Client: The target is a DUF427 domain-containing protein from Streptomyces.

Target sequence: MYRATWNGQVIAESADIFSVDGYHSFPPDSVRRQYLVPGSTLSTCQWKGRASDFTLAVDGRENRDAAWCYAEPLPAAEPIRGYIAFWRGVRVQRVRGGVTRRC

Starting minibinder: SSELEELAERLIRLAERIVGPNSPKLERVAELLEAYPGIFFPVSGPISSISEEDVEQNARFLLRQVKRMEAQQ

Structure prediction before any mutation:
Amino acid sequence: MYRATWNGQVIAESADIFSVDGYHSFPPDSVRRQYLVPGSTLSTCQWKGRASDFTLAVDGRENRDAAWCYAEPLPAAEPIRGYIAFWRGVRVQRVRGGVTRRC
Amino acid sequence: SSELEELAERLIRLAERIVGPNSPKLERVAELLEAYPGIFFPVSGPISSISEEDVEQNARFLLRQVKRMEAQQ
Repeated sequence: MYRATWNGQVIAESADIFSVDGYHSFPPDSVRRQYLVPGSTLSTCQWKGRASDFTLAVDGRENRDAAWCYAEPLPAAEPIRGYIAFWRGVRVQRVRGGVTRRC
Repeated sequence: SSELEELAERLIRLAERIVGPNSPKLERVAELLEAYPGIFFPVSGPISSISEEDVEQNARFLLRQVKRMEAQQ
């Protein structure tokens, strides 16, 4: 289980991640989208295609372009469509799986 | 190309540890890696810098993809 946190809030939590370049990418349905607004940059990977950035907006603070995804990946990367990765101070931690207690 | 083959071998070895050496899912994982050869290739740095923890997570990701494909059939 992996958890992404920024400005005291959980942004994403999932066991269904993949890892490239030391970044952990989360399924789109595991991300709290209320914290994401469109970012200001686009980048291109020759293997995966064009990456779209997001700014995190959490409790009145912004972390510009702190997340990205491949919304329309090249065919070689179709399985990662829409997965969201974080950087720029977003903490991503492996947390213990198999929760046996609530809270 | 030889780096892609080396990464594929690392991923398959970890998948084998997870599901066992005789699992038919291993062939399915190999098929996914042939279909999507650059899926985990790093933007920068050599594949030798990829940690075993990250390779393991990617192997588990591939196995989940195999499971999803089987559920669609």

Consultant: All the complexes and binding outcomes discussed here are computed, not measured.

Client: Take Glu53Leu/Asp54Phe/Arg64Tyr. In the binder's third helix, Glu53 bonds to target Tyr2 and Arg94, and Asp54 rests against Ser19. Arg64 forms a salt bridge with target Asp16 and hydrogen bonds to the Ala15 and Ile17 backbone. What does this variant do to the interaction?

Consultant: It is predicted to loosen it greatly, leaving no reliable binding arrangement. Replacing charged side chains with hydrophobic and aromatic ones probably sacrifices polar pairings, though the blame can't be divided.

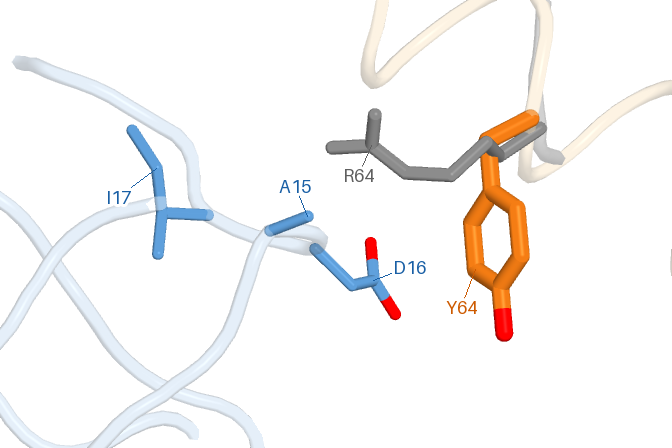
Arg64Tyr laid onto the earlier pose near target Ala15, Asp16 and Ile17, with the old side chain gray, the new one orange and target residues blue. These views use one predicted model apiece and draw its polar contacts as dashes; the text follows the consensus of the predictions, so the two can differ.

Client: Next is Gly38Asn/Phe61Leu/Arg64Lys. Gly38, in a binder loop, grazes target Trp47 and Lys48. Phe61, in the third helix, sits against Phe18, Pro79 and Tyr83, while Arg64 holds Asp16. True or false: this is predicted to cost binding.

Consultant: True, a large loss is predicted, with no trustworthy pose. Leucine may cover the hydrophobic patch less well, and lysine keeps arginine's charge without its fan of hydrogen bond donors. Asn38 could also contribute.

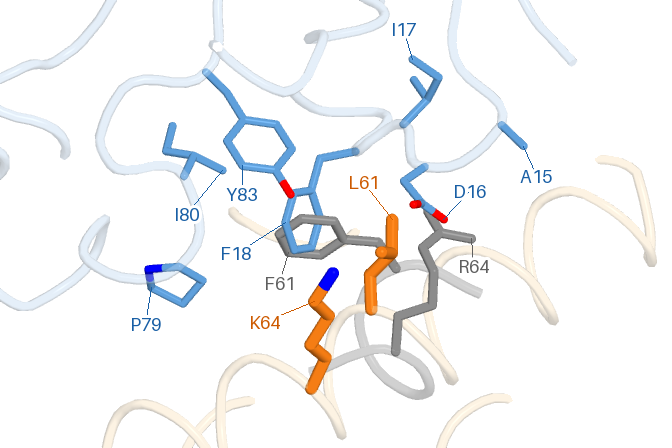
Phe61Leu and Arg64Lys with target Asp16, Phe18, Pro79 and Tyr83.

Client: Is Ile39Thr/Asp54Gly/Arg64Gln an improvement? Ile39, in the binder loop, leans on target Pro79 and Ile80; Asp54 meets Ser19, and Arg64 meets Asp16.

Consultant: No, it's a big predicted step backward, and the complex is uncertain. Threonine brings a hydroxyl to a greasy contact, glycine tends to destabilize helices, and glutamine lacks the charge. Any of these might matter.

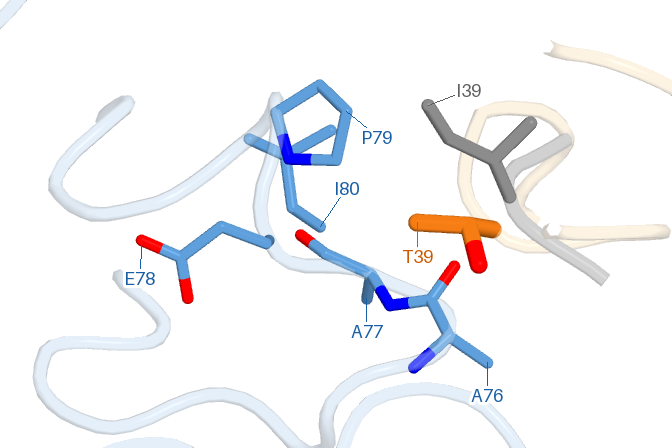
Ile39Thr laid onto the earlier pose beside target Pro79 and Ile80.

Client: Is predicted binding impaired by Ile39Leu/Gln65Met? Ile39 contacts target Pro79 and Ile80, and Gln65, in the third helix, only brushes Pro79 and Tyr83.

Consultant: Not at all; predicted binding is enhanced, and this becomes the baseline. Leu39 lies against target Phe18 and Pro79, and Met65 also settles on Pro79. Better nonpolar coverage of that proline plausibly outweighs losses elsewhere, including binder Arg68's hydrogen bond to target Tyr83. Neither substitution can be credited alone.

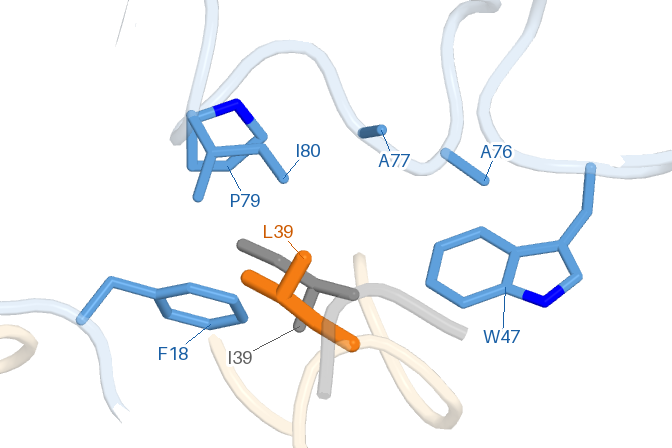
Ile39Leu with target Phe18, Pro79 and Ile80.

Client: Tell me whether Leu39Gln/Phe41Tyr/Ser44Ala is predicted to bind better or worse than the baseline. Within the binder loop, Leu39 touches target Phe18 and Pro79, while Phe41 and Ser44 skim Val20 and Asp21, respectively.

Consultant: Much worse, by prediction, with no dependable pose. A polar amide facing that hydrophobic patch is my main suspect, since the other positions contribute little contact, but it isn't isolated.

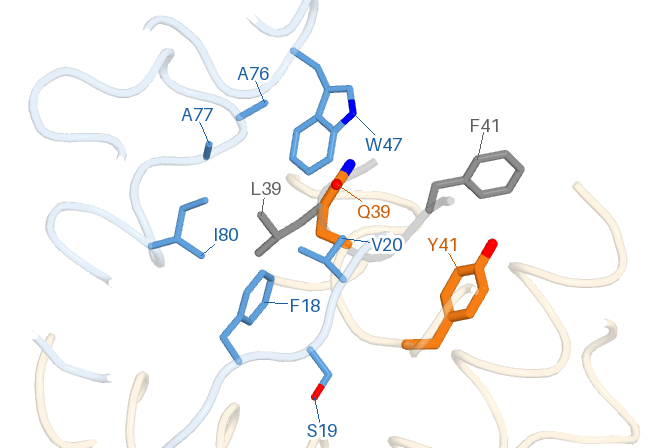
Leu39Gln and Phe41Tyr near target Phe18, Val20 and Ile80.

Client: What does Arg64Phe alone do to the interaction? Arg64 pairs with target Asp16 and hydrogen bonds to the Ala15 backbone.

Consultant: It loosens the modelled interaction drastically; no convincing complex remains. Here one substitution is enough. Phenylalanine offers neither charge nor side-chain hydrogen bonds, suggesting that this acidic target loop needs a polar partner.

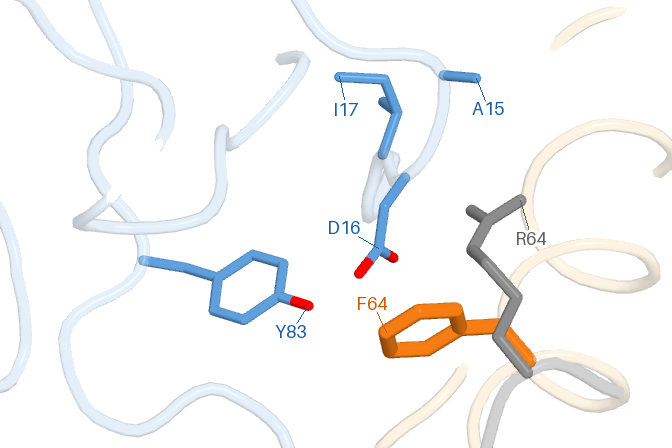
Arg64Phe laid onto the earlier pose beside target Ala15 and Asp16.

Client: True or false: Gln57Ile is expected to cost binding. Gln57, in the third helix, rests against target Tyr2.

Consultant: False; it gains predicted binding and becomes the baseline. Ile57 keeps Tyr2 and adds target Ile17 and Phe18, while binder Asp54 gains a hydrogen bond to target Ser19. A branched hydrocarbon probably fits among these largely nonpolar side chains better than an amide does.

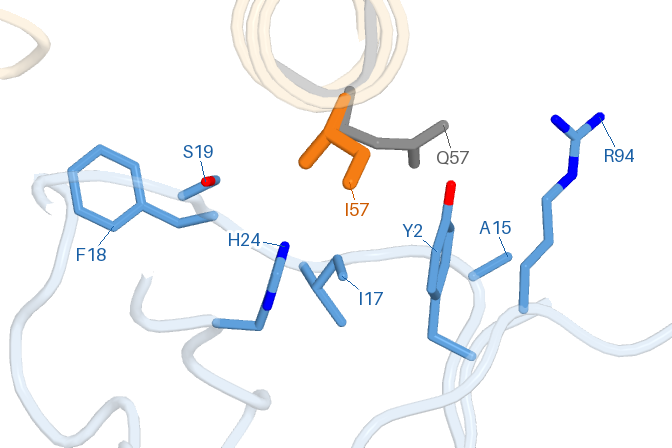
Gln57Ile with target Tyr2, Ile17, Phe18 and Ser19.

Client: Does Tyr36Leu/Glu53Ala/Asn58Asp improve on the baseline? Binder loop residue Tyr36 covers target Ala76 and Pro79. In the third helix, Glu53 hydrogen bonds to target Tyr2, and Asn58 to the Ser19 backbone.

Consultant: No, the prediction is a major setback without a credible pose. The variant gives up a broad ring and Glu53's carboxylate. Aspartate also cannot donate a side-chain hydrogen bond as asparagine does, which may matter opposite the target backbone.

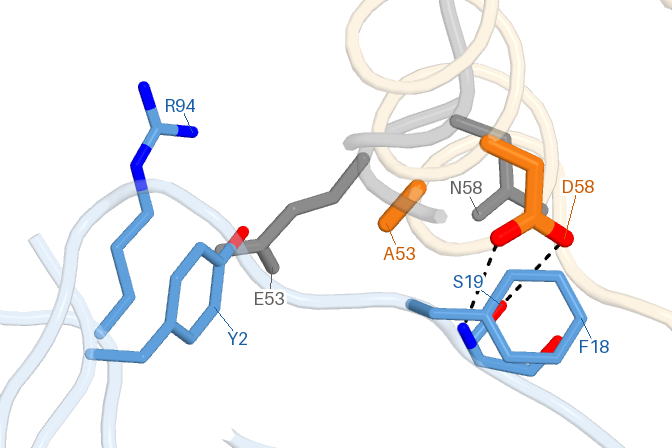
Asn58Asp and Glu53Ala with target Tyr2, Ser19 and Arg94.

Client: Does Leu39Trp/Phe40Ile impair modelled binding? Leu39 currently touches target Phe18, Pro79 and Ile80, and its loop neighbor Phe40 touches Phe18.

Consultant: Yes, predicted binding is severely impaired. Trp39 keeps only Pro79, Ile40 makes no lasting contact, and binder Tyr36 slips off Pro79. Binder Asn58 picks up target Phe18, apparently to little benefit. Both replacements are hydrophobic, so shape seems to matter in this loop too.

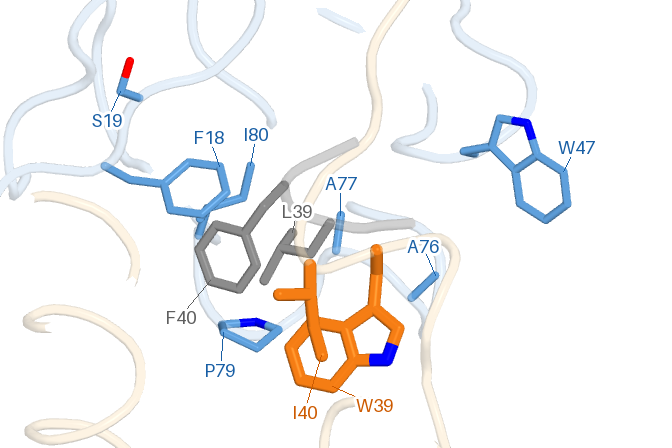
Leu39Trp and Phe40Ile with target Phe18, Pro79 and Ile80.

Client: Is Asp54Thr/Asn58Thr/Arg64Phe better or worse? Asp54 hydrogen bonds to target Ser19 and His24, Asn58 to the Ser19 backbone, and Arg64 pairs with Asp16.

Consultant: Far worse in the predictions, with no settled pose. Arg64Phe was already very damaging alone, so this says little about the threonines beyond their failure to rescue it.

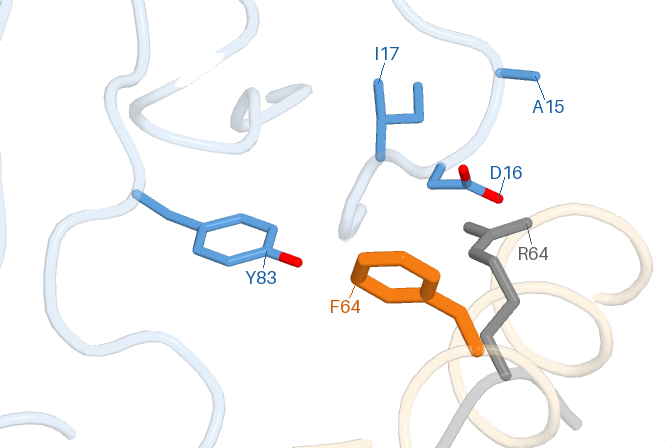
Arg64Phe near target Ala15, Asp16 and Ile17.

Client: Say what Phe61Trp does to the interaction. Phe61 sits against target Phe18, Pro79 and Tyr83.

Consultant: Nothing notable; the predicted interaction holds, and the baseline stays. Trp61 retains those partners, reaches target Asp16, Ile17 and Ile80, and hydrogen bonds to Tyr83. However, binder Met65 leaves target Pro79, and Asp54 loses its bond to His24. The gains and losses may cancel.

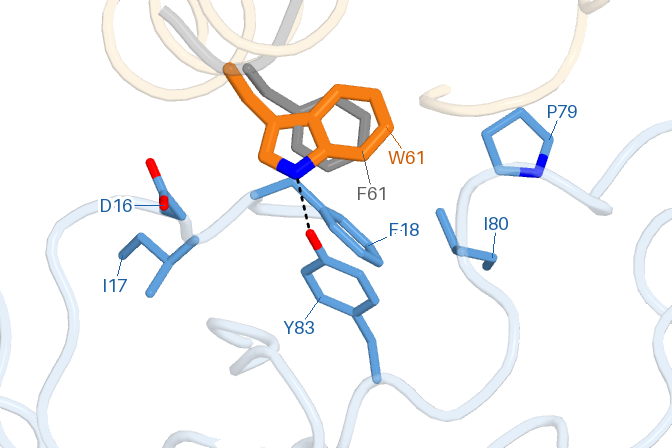
Phe61Trp among target Asp16, Ile17, Phe18, Pro79, Ile80 and Tyr83.

Client: True or false: Asp54Ser/Arg64Trp is predicted to cost binding. Asp54 bonds to target Ser19 and His24, and Arg64 to Asp16 and the Ala15 backbone.

Consultant: True, binding is predicted to fall. Ser54 keeps only the Ser19 bond. Trp64 lies against target Asp16 and hydrogen bonds to it, but the salt bridges from binder positions 64 and 68 both vanish. Tryptophan's ring NH may partly stand in for arginine, which would explain why a pose survives here but not with phenylalanine.

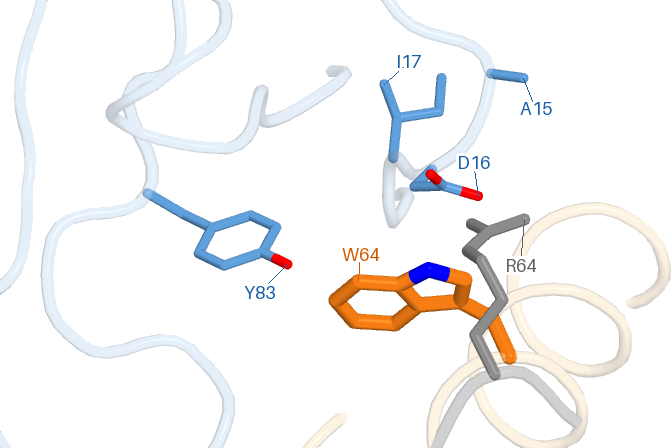
Arg64Trp with target Ala15 and Asp16.

Client: Is Ile57Met/Phe61Tyr/Arg64Asp an improvement? Ile57 contacts target Tyr2, Ile17 and Phe18; Phe61 contacts Phe18, Pro79 and Tyr83; and Arg64 pairs with Asp16.

Consultant: No, it's a long step backward in predicted binding, and the pose is unreliable. Asp64 would face target Asp16 with the same charge. That repulsion is a likely cause, although the other substitutions can't be judged separately.

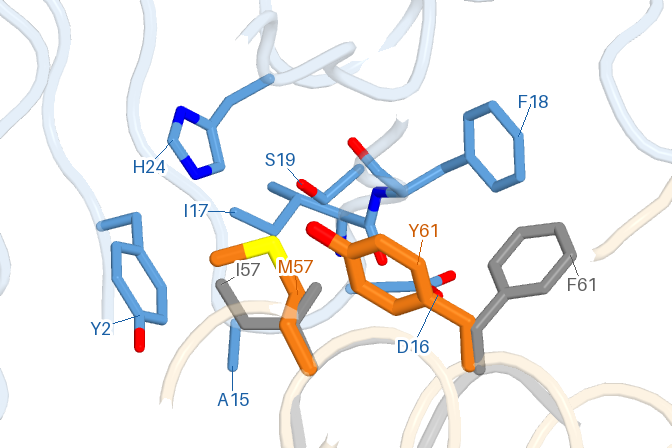
Phe61Tyr and Ile57Met laid onto the earlier pose near target Tyr2, Ile17 and Phe18.

Client: Is computed binding impaired by Phe41Gln/Val43Ser/Phe61Trp? In the binder loop, Phe41 grazes target Val20, and Val43 touches Asp21 and bonds to it through the backbone. Phe61 meets target Phe18, Pro79 and Tyr83.

Consultant: No, it's predicted to be enhanced, and this is the new baseline. Ser43 keeps the backbone bond and adds a side-chain hydrogen bond to target Asp21, while Gln41 remains marginal. Trp61 again spreads wider and bonds to target Tyr83.

Since Phe61Trp alone was neutral, the gain seems to need at least one loop substitution. A hydroxyl suiting Asp21 better than valine does is a plausible explanation.

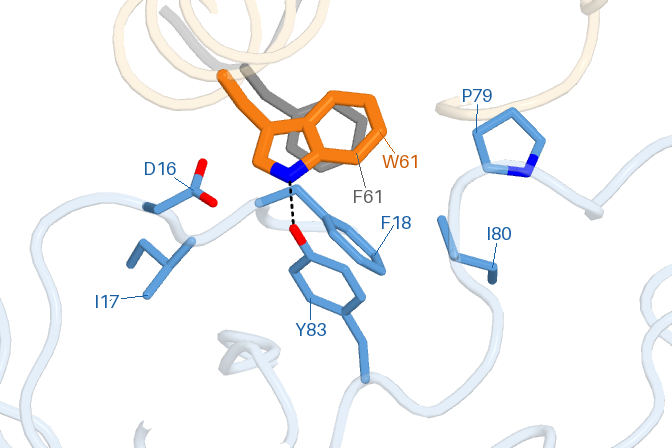
Phe61Trp with target Asp16, Ile17, Phe18, Pro79 and Tyr83.

Client: Does Gly38Asp/Leu39Ile/Pro42Glu leave predicted binding better or worse? In the binder loop, Gly38 skims target Trp47, Leu39 contacts Pro79 and Ile80, and Pro42 hardly reaches Asp21.

Consultant: Worse, as predicted from the model. Asp38 meets target Trp47, and Ile39 keeps leucine's partners. Glu42 hydrogen bonds to the Asp21 backbone but brings two negative charges close together. That repulsion, or losing proline's rigidity, may outweigh the new contacts.

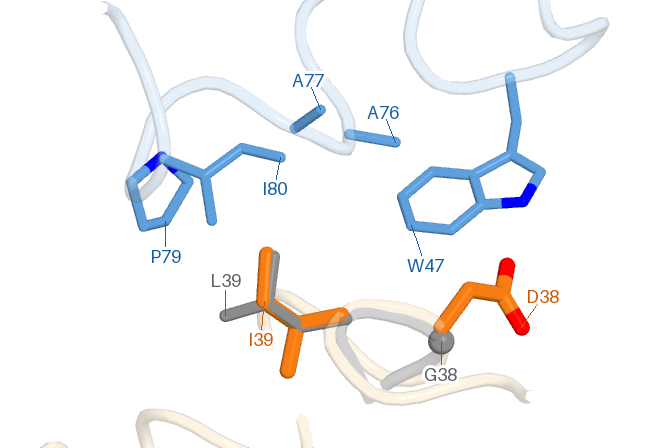
Leu39Ile and Gly38Asp with target Trp47, Pro79 and Ile80.

Client: What does Pro37Asp/Gly38Ala/Ile50Val do to the interaction? All are binder loop positions. Pro37 and Ile50 have no persistent target partner, and Gly38 just brushes Trp47.

Consultant: It loosens the computed interaction. Ala38 and binder Gln41 now lie against target Trp47, and Leu39 gains Phe18 and Ala77, while Arg64 loses its Ala15 backbone bond. Asp37 and Val50 remain out of contact. The contacts don't clearly explain the decline; the original residues may help shape the loop.

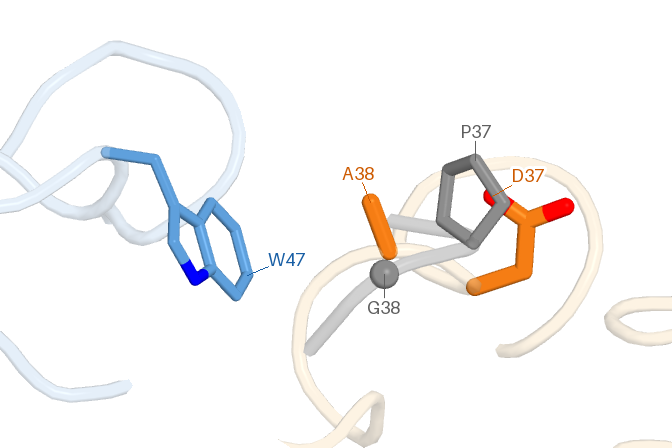
Gly38Ala and Pro37Asp with target Trp47.

Client: True or false: Leu39Phe/Asn58Lys/Arg64Glu is expected to cost binding. Leu39 rests on target Pro79 and Ile80, Asn58 bonds to the Ser19 backbone, and Arg64 now bonds to the Ala15 backbone and lies against Asp16.

Consultant: True, the expected loss is large, and no plausible pose emerges. Glu64 would put another acid beside target Asp16. Lysine may also be too long for the Ser19 bond, and phenylalanine too bulky for the loop.

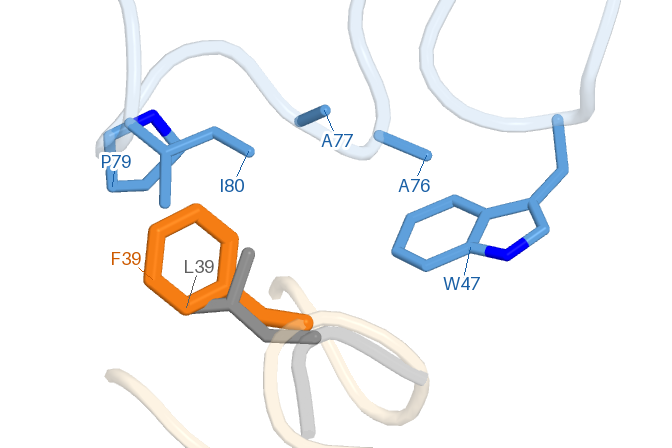
Leu39Phe laid onto the earlier pose near target Pro79 and Ile80.

Client: Is Leu7Tyr an improvement? Leu7 is in the binder's first helix and makes no regular contact with the target.

Consultant: No, it's a predicted step backward, so the baseline stands. Tyr7 doesn't engage the target either. Binder Ile57 loses target Ser19, while Asp54 regains its His24 bond. These shifts offer no clear explanation, though a larger side chain might disturb the binder's own packing.

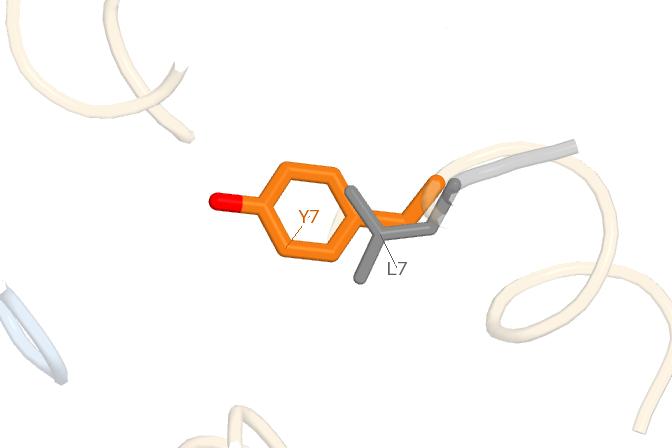
Leu7Tyr, with no target residue close enough to be drawn.

Client: Which design comes out best overall?

Consultant: The one carrying Ile39Leu/Phe41Gln/Val43Ser/Gln57Ile/Phe61Trp/Gln65Met. It is predicted to bind far better than the start, with a confidently modelled interface.

Final sequence: SSELEELAERLIRLAERIVGPNSPKLERVAELLEAYPGLFQPSSGPISSISEEDVEINARWLLRMVKRMEAQQ

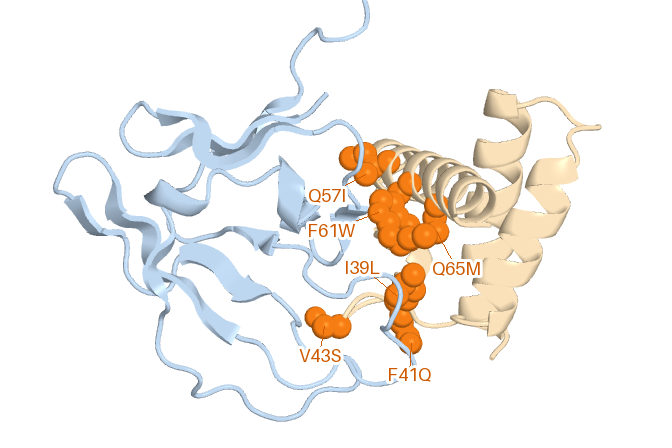
The final complex, with the target pale blue, the binder pale orange and side chains that differ from the start shown as orange spheres.

Client: So what does this target want from a binder?

Consultant: The predictions favor well-fitted hydrophobic side chains over target Phe18 and Pro79 and their neighbors. In the binder loop, that means Tyr36, Leu39 and Phe40. In the third helix, it means an aromatic at 61, where phenylalanine and tryptophan fare similarly, and isoleucine at 57, the only substitution that helps in isolation.

Around that patch they favor polar partners: Ser43 for target Asp21, Asp54 and Asn58 for Ser19, and Arg64 and Arg68 for the Ala15 and Asp16 loop. Every variant replacing Arg64 fares worse, though only phenylalanine is tried alone.

They argue against acids facing target Asp16 or Asp21, polar or oversized residues at binder position 39, and replacing the loop's Pro37, Gly38 or Pro42, although those warnings rest on combined substitutions. Extra contacts do not guarantee better predicted binding, and a substitution away from the interface can still weaken it.